# Mutating an antibody Fv against a Sphingomonas RelE/ParE family toxin

Target, a type II toxin-antitoxin system toxin: MVRVELSNEAFVDLDEIASYSIAMFGVDVADAYVSELHKAFALLSEFPELGVLVAELKRRPRCLPCGRHRIFYRYEDDIVLVIRVLHHAMDPRQWLD

Starting Fv: VH: QVQLVQSGAEVKKPGSSVKVSCKASGYTFEAYNAHWVRQAPGQGLEWMGWIMPIAGHTQYNEKFKGRVTITADKSTSTAYMELSSLRSEDTAVYYCAREEDYHVYWGQGTTVTVSS VL: DIQMTQSPSSLSASVGDRVTITCKASQNIGKSLAWYQQKPGKAPKSLISSNNILQSGVPSRFSGSGSGTDFTLTISSLQPEDFATYFCQQLYSFFDTFGQGTKVEIK

Predicted complex (target, then binder):
Amino acid sequence: MVRVELSNEAFVDLDEIASYSIAMFGVDVADAYVSELHKAFALLSEFPELGVLVAELKRRPRCLPCGRHRIFYRYEDDIVLVIRVLHHAMDPRQWLD
Amino acid sequence: QVQLVQSGAEVKKPGSSVKVSCKASGYTFEAYNAHWVRQAPGQGLEWMGWIMPIAGHTQYNEKFKGRVTITADKSTSTAYMELSSLRSEDTAVYYCAREEDYHVYWGQGTTVTVSS
Amino acid sequence: DIQMTQSPSSLSASVGDRVTITCKASQNIGKSLAWYQQKPGKAPKSLISSNNILQSGVPSRFSGSGSGTDFTLTISSLQPEDFATYFCQQLYSFFDTFGQGTKVEIK
């Protein structure tokens, strides 16, 4: 299993997802949804190449979809670095480049 | 080519259950959300729930609370929707769908008829 | 949750007409909206994703516009194969919702 680390921006993304989800859907739905995101991080520690390589983006990240979000990450030197967790409606070129 | 092939039509009695299958091909099954949507005769589309592929976590429309179960079998790339305690108003075409970047690929539909 | 209101519920048009269908969300959904075409006895077909991204194999006479709460599907010159029911769907929240549909009929 490889170590999964979150960038500062990815931490902020998760805080914003949690806050928005609580406000819109209540604590129970928000907790279940955030738990799915954490399980996706755990899955990346076991299968770090599961996400599809997005070669057209500047940093050539991998992308793993989860619910209404996309987990953008890189896998190098036995470390998964989660770069961003973006709502799938957001243009990744605008938020990653 | 993405394909979603559903099981055949079913005729059921009130109070029974139905389990519809949706066999996927042409993509990595566990990498994409799978949805179930139904359409009663002459009506619009009604979302029933989804299964999120990574851990198999599900979310359901509260309308179906306690009656719907969505599952997946990764080894056969097949999603399932089971609806219990059937009523006549559950007569509909049931669709599975796969979502990719707001592009939704639909199965052909499965007609479920609930009649005495 | 997010309600989607489609208008009109039906319309009659002739081949060659410009057709517009609107969809209004009960809250801001950015561009997280998709449009579908459904013919009788068939599964829905994706036309437009992310509000304005035309799907592969969909004719260029179809276009989507808008953002936030107000969205429009336009068919610039209606063709015989375009007589169908059209649905919008929001994909912003954890729970999908659809507009009630717009039936486009031959005049």
């Amino acid at each position: 299993m490889v170590r999964v680390e979150l960038s500062n921006e990815a931490f902020v993304d998760l805080d914003e997802i949690a806050s928005y989800s609580i406000a819109m859907f209540g604590v129970d739905v928000a907790d279940a949804y955030v738990s799915e995101l954490h399980k996706a991080f755990a899955l990346l520690s076991e299968f770090p190449e599961l996400g599809v390589l997005v070669a057209e983006l500047k940093r050539r990240p991998r992308c793993l979809p989860c619910g209404r979000h996309r987990i953008f990450y890189r896998y190098e030197d036995d470390i998964v670095l989660v770069i961003r967790v973006l709502h799938h409606a957001m243009d990744p070129r605008q938020w990653l480049d | 080519q993405v394909q979603l092939v559903q099981s055949g039509a079913e005729v059921k009695k009130p109070g029974s259950s139905v389990k519809v299958s949706c066999k996927a091909s042409g993509y990595t099954f566990e990498a994409y959300n799978a949805h179930w949507v139904r359409q009663a005769p002459g009506q619009g589309l009604e979302w029933m729930g989804w299964i999120m592929p990574i851990a198999g976590h599900t979310q359901y429309n509260e309308k179906f609370k306690g009656r719907v179960t969505i599952t997946a079998d990764k080894s056969t790339s097949t999603a399932y929707m089971e609806l219990s305690s059937l009523r006549s108003e559950d007569t509909a075409v049931y669709y599975c769908a796969r979502e990719e970047d707001y592009h939704v690929y639909w199965g052909q539909g499965t007609t479920v008829t609930v009649s005495s | 949750d997010i309600q989607m209101t489609q208008s009109p519920s039906s319309l009659s048009a002739s081949v060659g007409d410009r057709v517009t269908i609107t969809c209004k969300a009960s809250q801001n959904i950015g561009k997280s909206l998709a449009w579908y075409q459904q013919k009788p006895g068939k599964a829905p077909k994706s036309l437009i994703s992310s509000n304005n991204i035309l799907q592969s194999g969909v004719p260029s006479r179809f276009s989507g516009s808008g953002s936030g709460t107000d969205f429009t599907l336009t068919i610039s010159s209606l063709q015989p194969e375009d007589f169908a029911t059209y649905f919008c769907q929001q994909l912003y929240s954890f729970f999908d919702t659809f507009g009630q549909g717009t039936k486009v009929e031959i005049k």

The site combined a helical surface (including Phe25, Tyr33, Glu36, Lys39 and Leu43) with strands and loops bearing Leu50, Leu64 to Arg68, Arg70 and His87 to Ala89. Antibody residues are marked HC (heavy chain) or LC (light chain), and unmarked residues belong to the target. Numbering runs sequentially along each chain.

Each round mutated the best design so far, called the parent sequence. The structures and binding effects, however plausible, were computed and never measured.

## Round 1

HC D101Q and HC Y102S altered CDR-H3. HC Asp101 had formed a salt bridge with Arg70, and HC Tyr102 had hydrogen-bonded to the backbone of His88 and Ala89. Here the mutations lowered predicted binding, and the parent stayed. The variant could not be placed reliably. Losing the charge opposite Arg70 may have mattered, though neither mutation was tested alone.

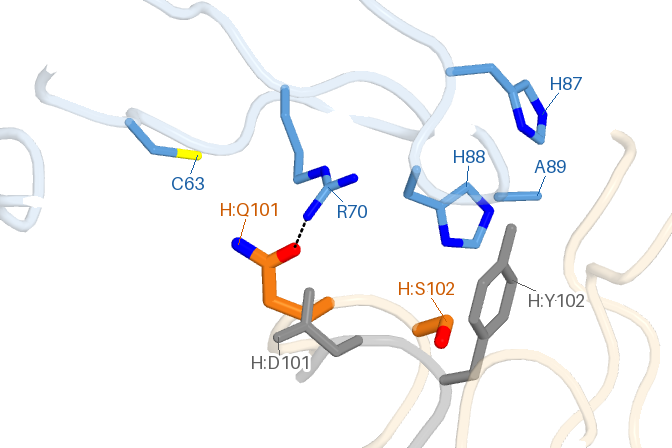
HC D101Q and HC Y102S near Arg70 and His88, with old side chains gray, new ones orange and target residues blue. Dashes in these pictures mark polar contacts in a single prediction; the discussion ignores those that don't recur across predictions.

## Round 2

HC A31L, HC A55L and HC H57W enlarged side chains in CDR-H1 and CDR-H2. HC Ala31 had grazed Pro65, HC Ala55 had rested on Lys39, and HC His57 on Glu36. The variant was predicted to bind more tightly and became the parent sequence.

HC Leu31 reached Leu50, HC Leu55 lay across Glu36, Lys39 and Leu43, and HC Trp57 covered Tyr33 and Glu36. Together they probably buried more nonpolar surface, since even glutamate and lysine offer hydrocarbon stems to pack against.

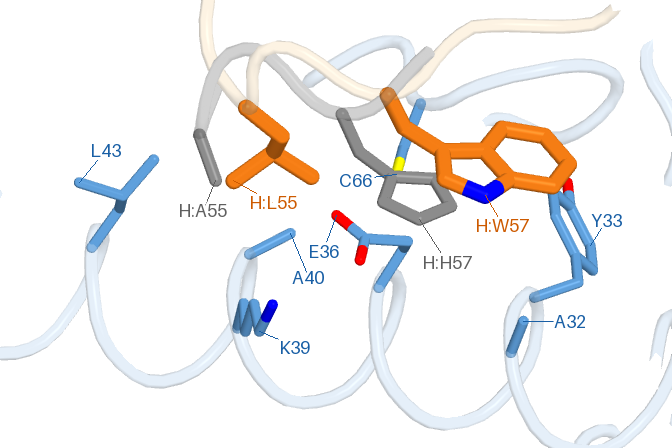
HC H57W and HC A55L beside Tyr33, Glu36, Lys39 and Leu43.

## Round 3

HC I54D, HC L55I and LC F95N came next. HC Ile54 had touched Leu43 and Leu50, HC Leu55 the helix around Lys39, and LC Phe95 (CDR-L3) the ring of Phe25. The variant looked like a worse binder in the model and was dropped. Its placement was uncertain, but polar groups facing leucines and phenylalanine would plausibly shed water without compensation.

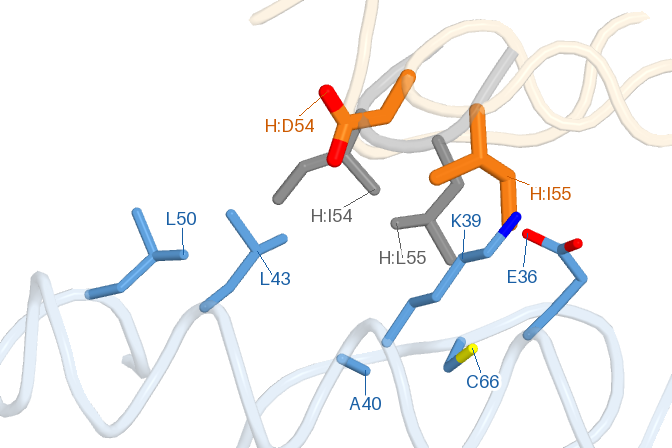
HC L55I and HC I54D near Lys39, Leu43 and Leu50.

## Round 4

HC L31N and HC L55E replaced the leucines touching Leu50 and the Glu36 to Leu43 stretch, respectively. In predicted binding, the pair made the design far inferior to the parent, which was kept. No dependable complex emerged. Both mutations gave up hydrophobic surface, and Glu36 may have repelled the new glutamate.

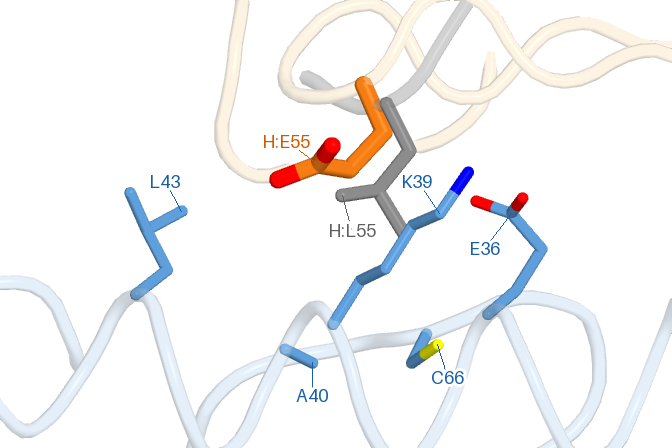
HC L55E near Glu36, Lys39 and Leu43.

## Round 5

This round combined HC N33K, HC M52W and HC L55N. HC Asn33 had hydrogen-bonded to the Gly67 backbone, HC Met52 had lain against Cys66 and Gly67, and HC Leu55 against the helix. Interaction was predicted to be strongly disfavoured, so the parent remained. With no trustworthy structure, possible causes included crowding by tryptophan, a lysine near Arg68 and lost leucine packing.

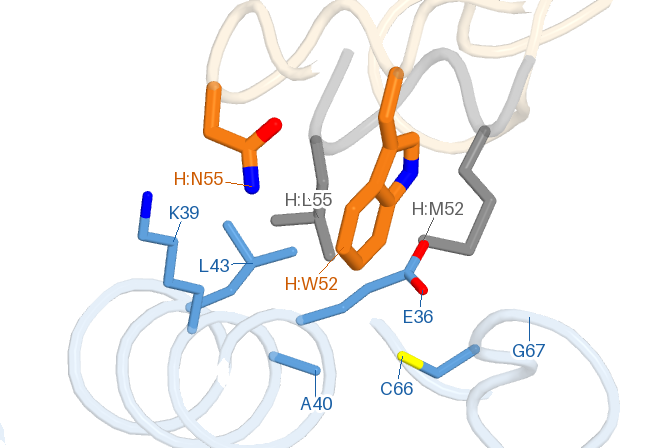
HC M52W and HC L55N near Lys39, Leu43, Cys66 and Gly67.

## Round 6

HC M52L changed the residue over Cys66 and Gly67, while LC F94L changed a ring touching Phe25, Val29, Tyr33 and Arg68. Here the mutations raised predicted binding and were carried forward.

HC Leu52 kept only Cys66, and LC Leu94 kept Phe25 and Tyr33. The reduced contacts did not explain the gain, although leucine may have fitted one or both spaces with less strain.

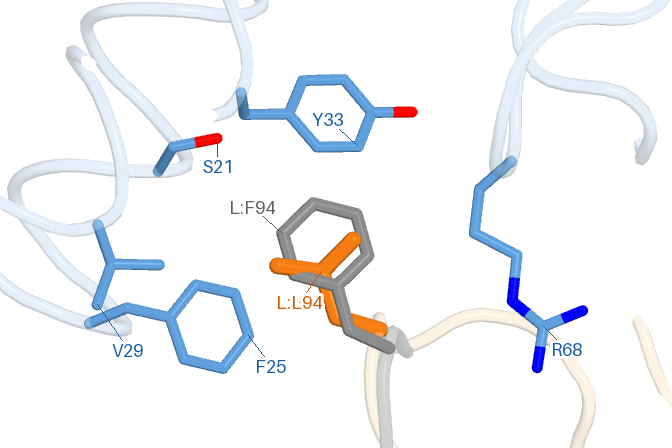
LC F94L among Phe25, Val29, Tyr33 and Arg68.

## Round 7

HC L31A and LC L94F restored starting residues in place of the leucines touching Leu50 (HC) and Phe25 and Tyr33 (LC). Computed binding was much looser, and the parent stood. No binding mode could be trusted. The result suggested that at least one of these leucines was valuable, without showing which.

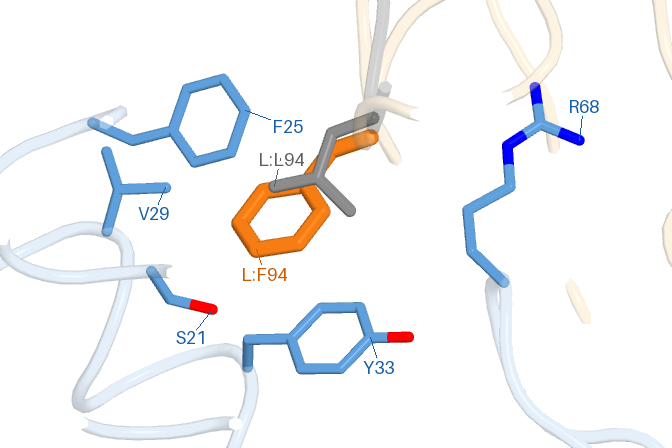
LC L94F near Phe25 and Tyr33.

## Round 8

HC N33L and LC L91R replaced residues hydrogen-bonded to Gly67 and, through the LC backbone, to His88, respectively. The modelled variant looked like neither a better nor a worse binder and was not adopted.

HC Leu33 only brushed Gly67 and Arg68, while LC Arg91 bonded through its backbone to Arg68 and His88. Backbone bonds need no particular side chain, which may explain the tolerance at LC 91.

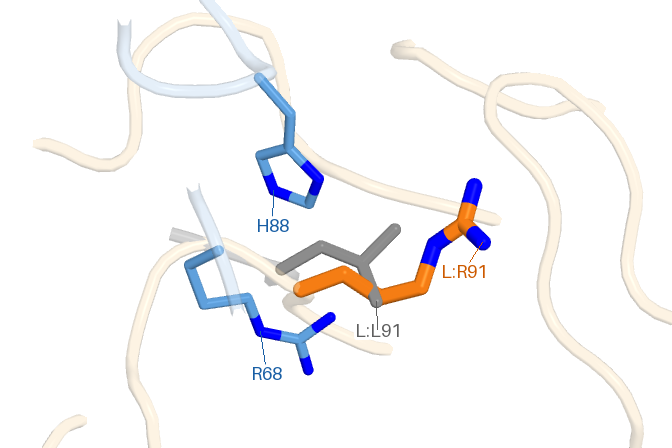
LC L91R beside Arg68 and His88.

## Round 9

HC L31I, HC W50D and HC I54R were tried together. HC Leu31 had contacted Leu50, HC Trp50 had covered Gly67, and HC Ile54 had touched Leu43 and Leu50. For target binding, the variant was computed to be far inferior and was discarded. Its position was unresolved, but putting charges where hydrophobic groups had packed was a likely liability.

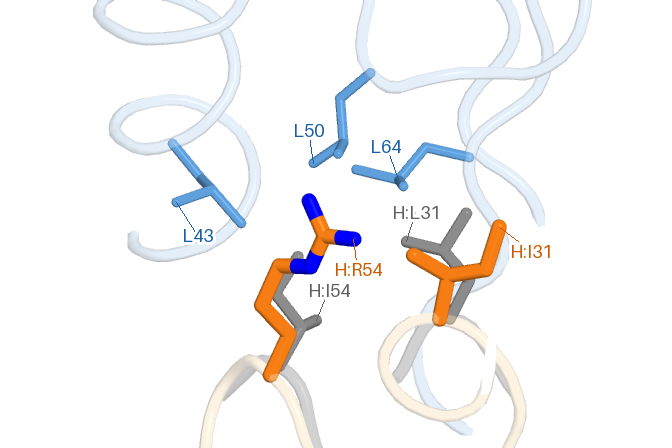
HC I54R and HC L31I, overlaid on the parent's pose, near Leu43, Leu50 and Leu64.

## Round 10

HC L31N replaced the partner of Leu50, and HC W57M the ring spanning Tyr33, Glu36, Cys66 and Gly67. Interaction was expected to be disfavoured, leaving the parent in place.

HC Met57 retained those partners, but HC Asn31 merely skimmed Val52 and Pro65. Despite some new packing elsewhere, HC Ile54 lost Leu43, HC Leu55 lost Lys39, and the Arg70 salt bridge disappeared. The heavy chain seemed to have settled into a poorer fit.

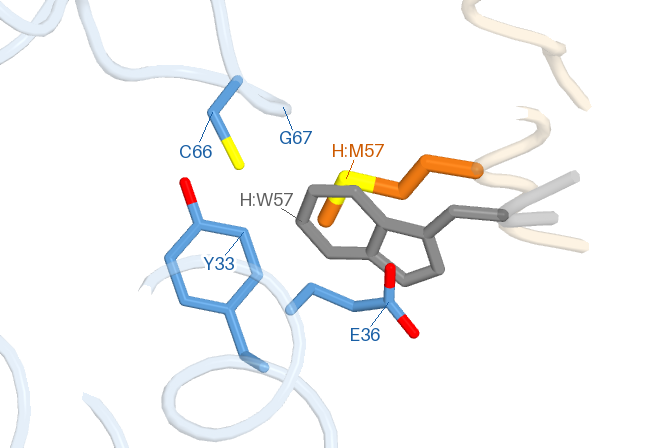
HC W57M against Tyr33, Glu36, Cys66 and Gly67.

## Round 11

LC L91E, LC Y92K and LC D96G reworked CDR-L3. LC Leu91 and LC Tyr92 had made backbone bonds to His88 and His87, respectively, with the tyrosine also touching Tyr20 and His87. LC Asp96 had paired with Arg68. Here predicted binding fell sharply, and the parent was retained. No reliable arrangement was found. Lost aromatic packing or a loop loosened by glycine could have contributed.

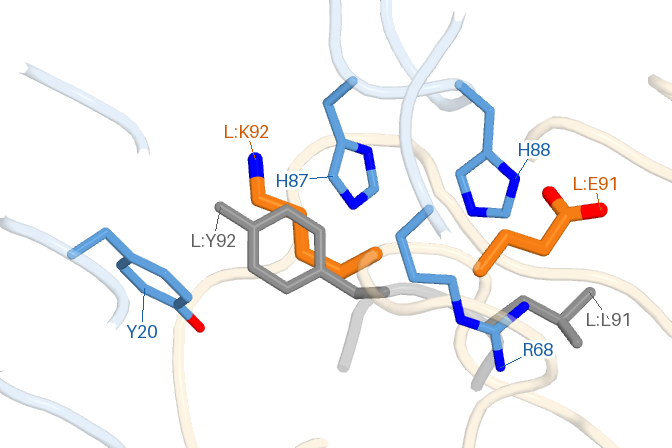
LC Y92K and LC L91E, overlaid on the parent's pose, near Tyr20, Arg68, His87 and His88.

## Round 12

HC L31Y changed the leucine on Leu50, and LC L91A the leucine whose backbone bonded to His88. Modelled binding was far looser, so neither was kept.

LC Ala91 preserved its bond. HC Tyr31 hydrogen-bonded to the Leu50 backbone and pressed against Val52 and Pro65. As in round 10, however, the grip of CDR-H2 on Leu43 and Lys39 loosened. Replacing HC Leu31 may have displaced that loop in both cases, though a lost LC Leu91 side chain could also have mattered here.

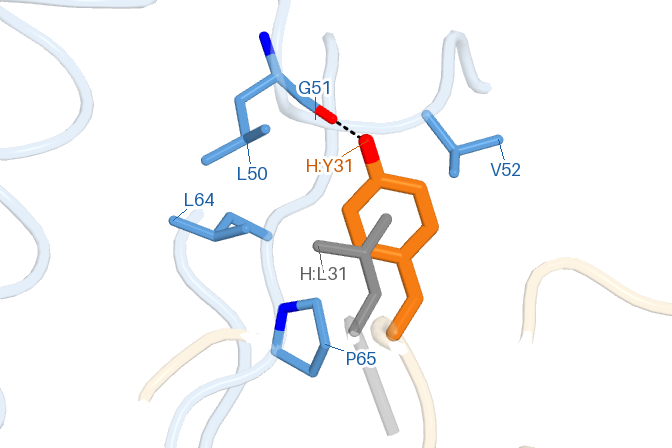
HC L31Y near Leu50, Val52 and Pro65.

## Round 13

HC N33L returned, now with LC G30S in CDR-L1. HC Asn33 had bonded to Gly67, whereas LC Gly30 had no stable target contact. The variant looked like a better binder in the model and became the parent sequence.

HC Leu33 lightly touched Gly67 and Arg68, LC Ser30 grazed Ala89, and HC Trp50 lost its packing on Gly67. These contacts did not account for the gain, and HC N33L had brought none with a different partner in round 8.

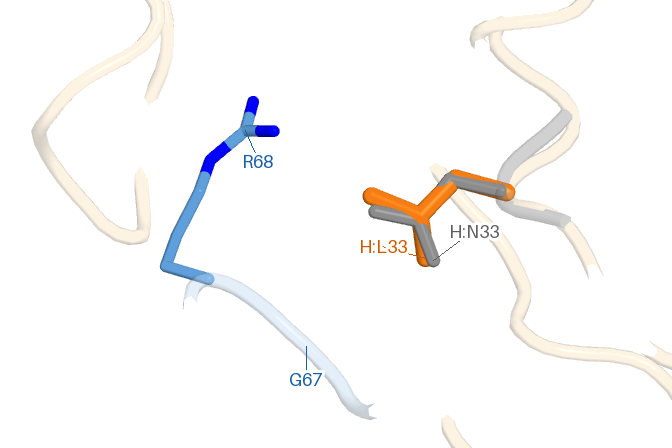
HC N33L beside Gly67 and Arg68.

## Round 14

HC I54L altered the contact with Leu43 and Leu50, and HC G56D a position with no lasting target contact. Predicted binding was on par with the parent, which stayed. HC Leu54 kept both partners and added Leu64, while HC Asp56 remained unengaged. The hydrophobic patch apparently accepted either isomer.

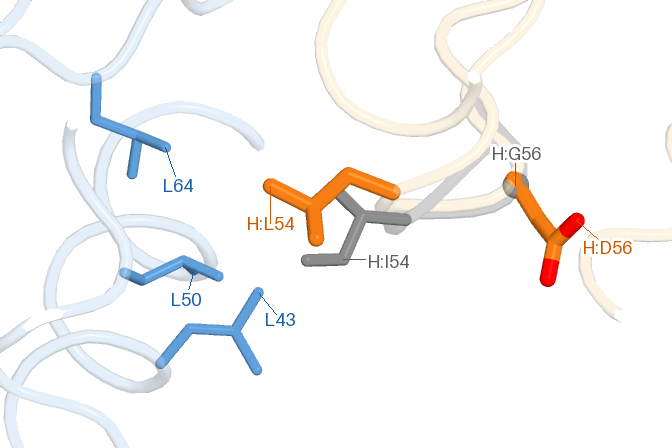
HC I54L and HC G56D, shown with Leu43, Leu50 and Leu64.

## Round 15

HC Y102S, LC K31N and LC D96S were combined. By now HC Tyr102 only grazed Arg70 and LC Lys31 only grazed Ala89, while LC Asp96 formed a salt bridge with Arg68. Interaction was predicted to be favoured, and all three were carried forward.

HC Ser102 brushed His88 and LC Asn31 brushed Ala89. LC Ser96 made no steady contact, and LC Ser93 lost its backbone bond to Arg68. The contacts left the gain unexplained, though HC Glu99 still paired with Arg68, perhaps making the aspartate redundant. The tolerance of HC Y102S here also cast suspicion on HC D101Q in round 1.

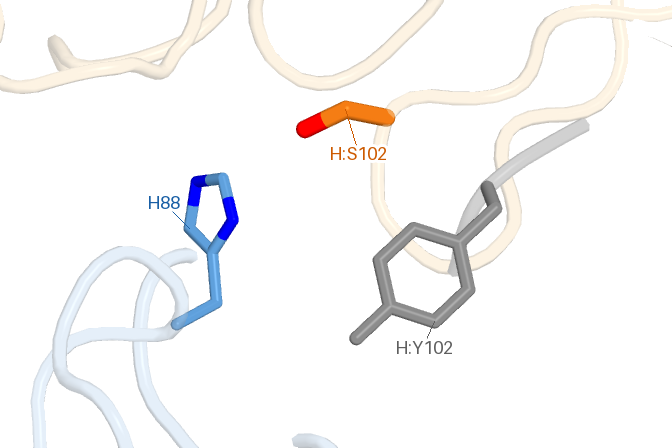
HC Y102S near His88, with the previous binder overlaid on the new pose.

## Round 16

LC N31T changed a residue skimming Ala89. LC Y92T removed a ring resting on His87 and Ala89, at a position whose backbone bonded to His87. Here predicted binding dropped steeply, and the parent remained. The complex was too uncertain to interpret, but losing the ring seemed the likelier cause.

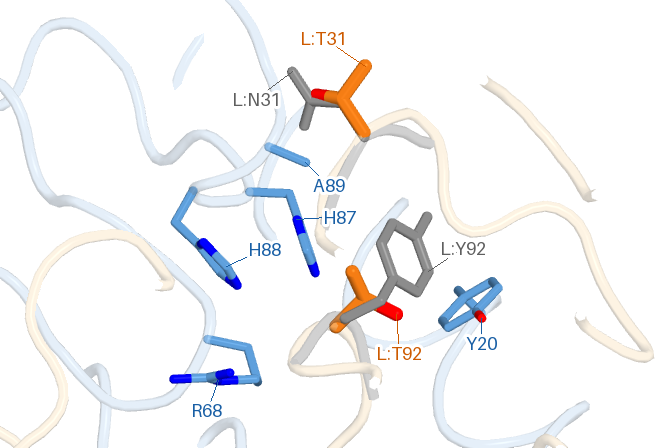
LC Y92T and LC N31T, overlaid on the parent's pose, near His87 and Ala89.

## Round 17

HC L33K, LC Y92F and LC L94A replaced residues that had, respectively, brushed Gly67 and Arg68, engaged His87 and Ala89, and touched Phe25 and Tyr33. Computed binding was much looser, and the variant was set aside. No credible complex resulted. Lysine near Arg68, the missing tyrosine hydroxyl or a cavity left by alanine could each have contributed.

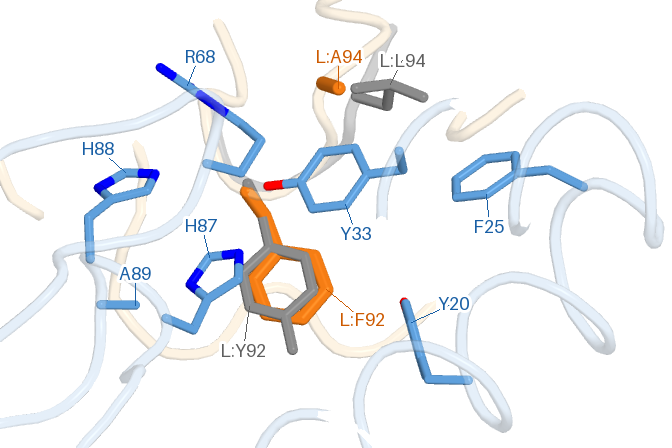
LC L94A and LC Y92F, overlaid on the parent's pose, near Phe25, Tyr33 and His87.

## The resulting design

The best design came from round 15: VH: QVQLVQSGAEVKKPGSSVKVSCKASGYTFELYLAHWVRQAPGQGLEWMGWILPILGWTQYNEKFKGRVTITADKSTSTAYMELSSLRSEDTAVYYCAREEDSHVYWGQGTTVTVSS VL: DIQMTQSPSSLSASVGDRVTITCKASQNISNSLAWYQQKPGKAPKSLISSNNILQSGVPSRFSGSGSGTDFTLTISSLQPEDFATYFCQQLYSLFSTFGQGTKVEIK

It carried HC A31L, N33L, M52L, A55L, H57W and Y102S, plus LC G30S, K31N, F94L and D96S. Its interface was modelled with confidence, and it was predicted to bind far better than the starting Fv.

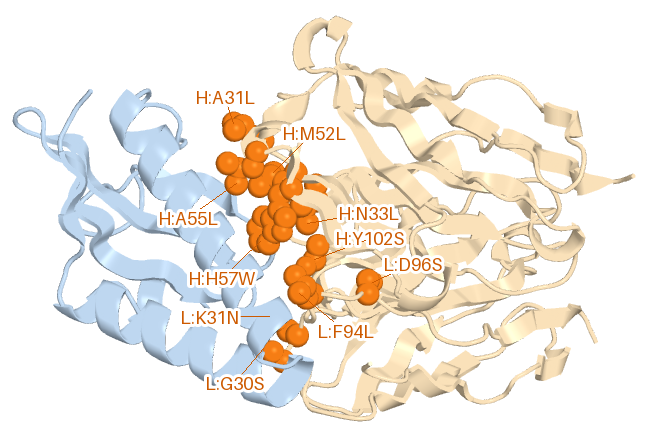
The final complex, with the target pale blue, the binder pale orange and side chains that differ from the start as orange spheres.

## What this target wants

The predictions favoured hydrophobic coverage by the heavy chain: HC Leu31 on Leu50, HC Leu52 on Cys66, isoleucine or leucine at HC 54 on Leu43 and Leu50, and HC Leu55 on Lys39 and Leu43. HC Trp57 spanned Tyr33 to Gly67, which HC Trp50 also covered. The acids HC Glu99 and HC Asp101 answered Arg68 and Arg70.

On the light chain, they favoured LC Leu94 on Phe25 and Tyr33, LC Phe95 on Phe25, and LC Tyr92 on His87 and Ala89. The backbones of LC 91 and LC 92 bonded to Arg68, His87 and His88.

Variants fared poorly when they put polar or charged groups at HC 50, 54 or 55, placed lysine at HC 33, or replaced HC Leu31 or LC Tyr92. Because mutations always came in groups, these preferences remained inferences. Added contacts alone did not guarantee better predicted binding.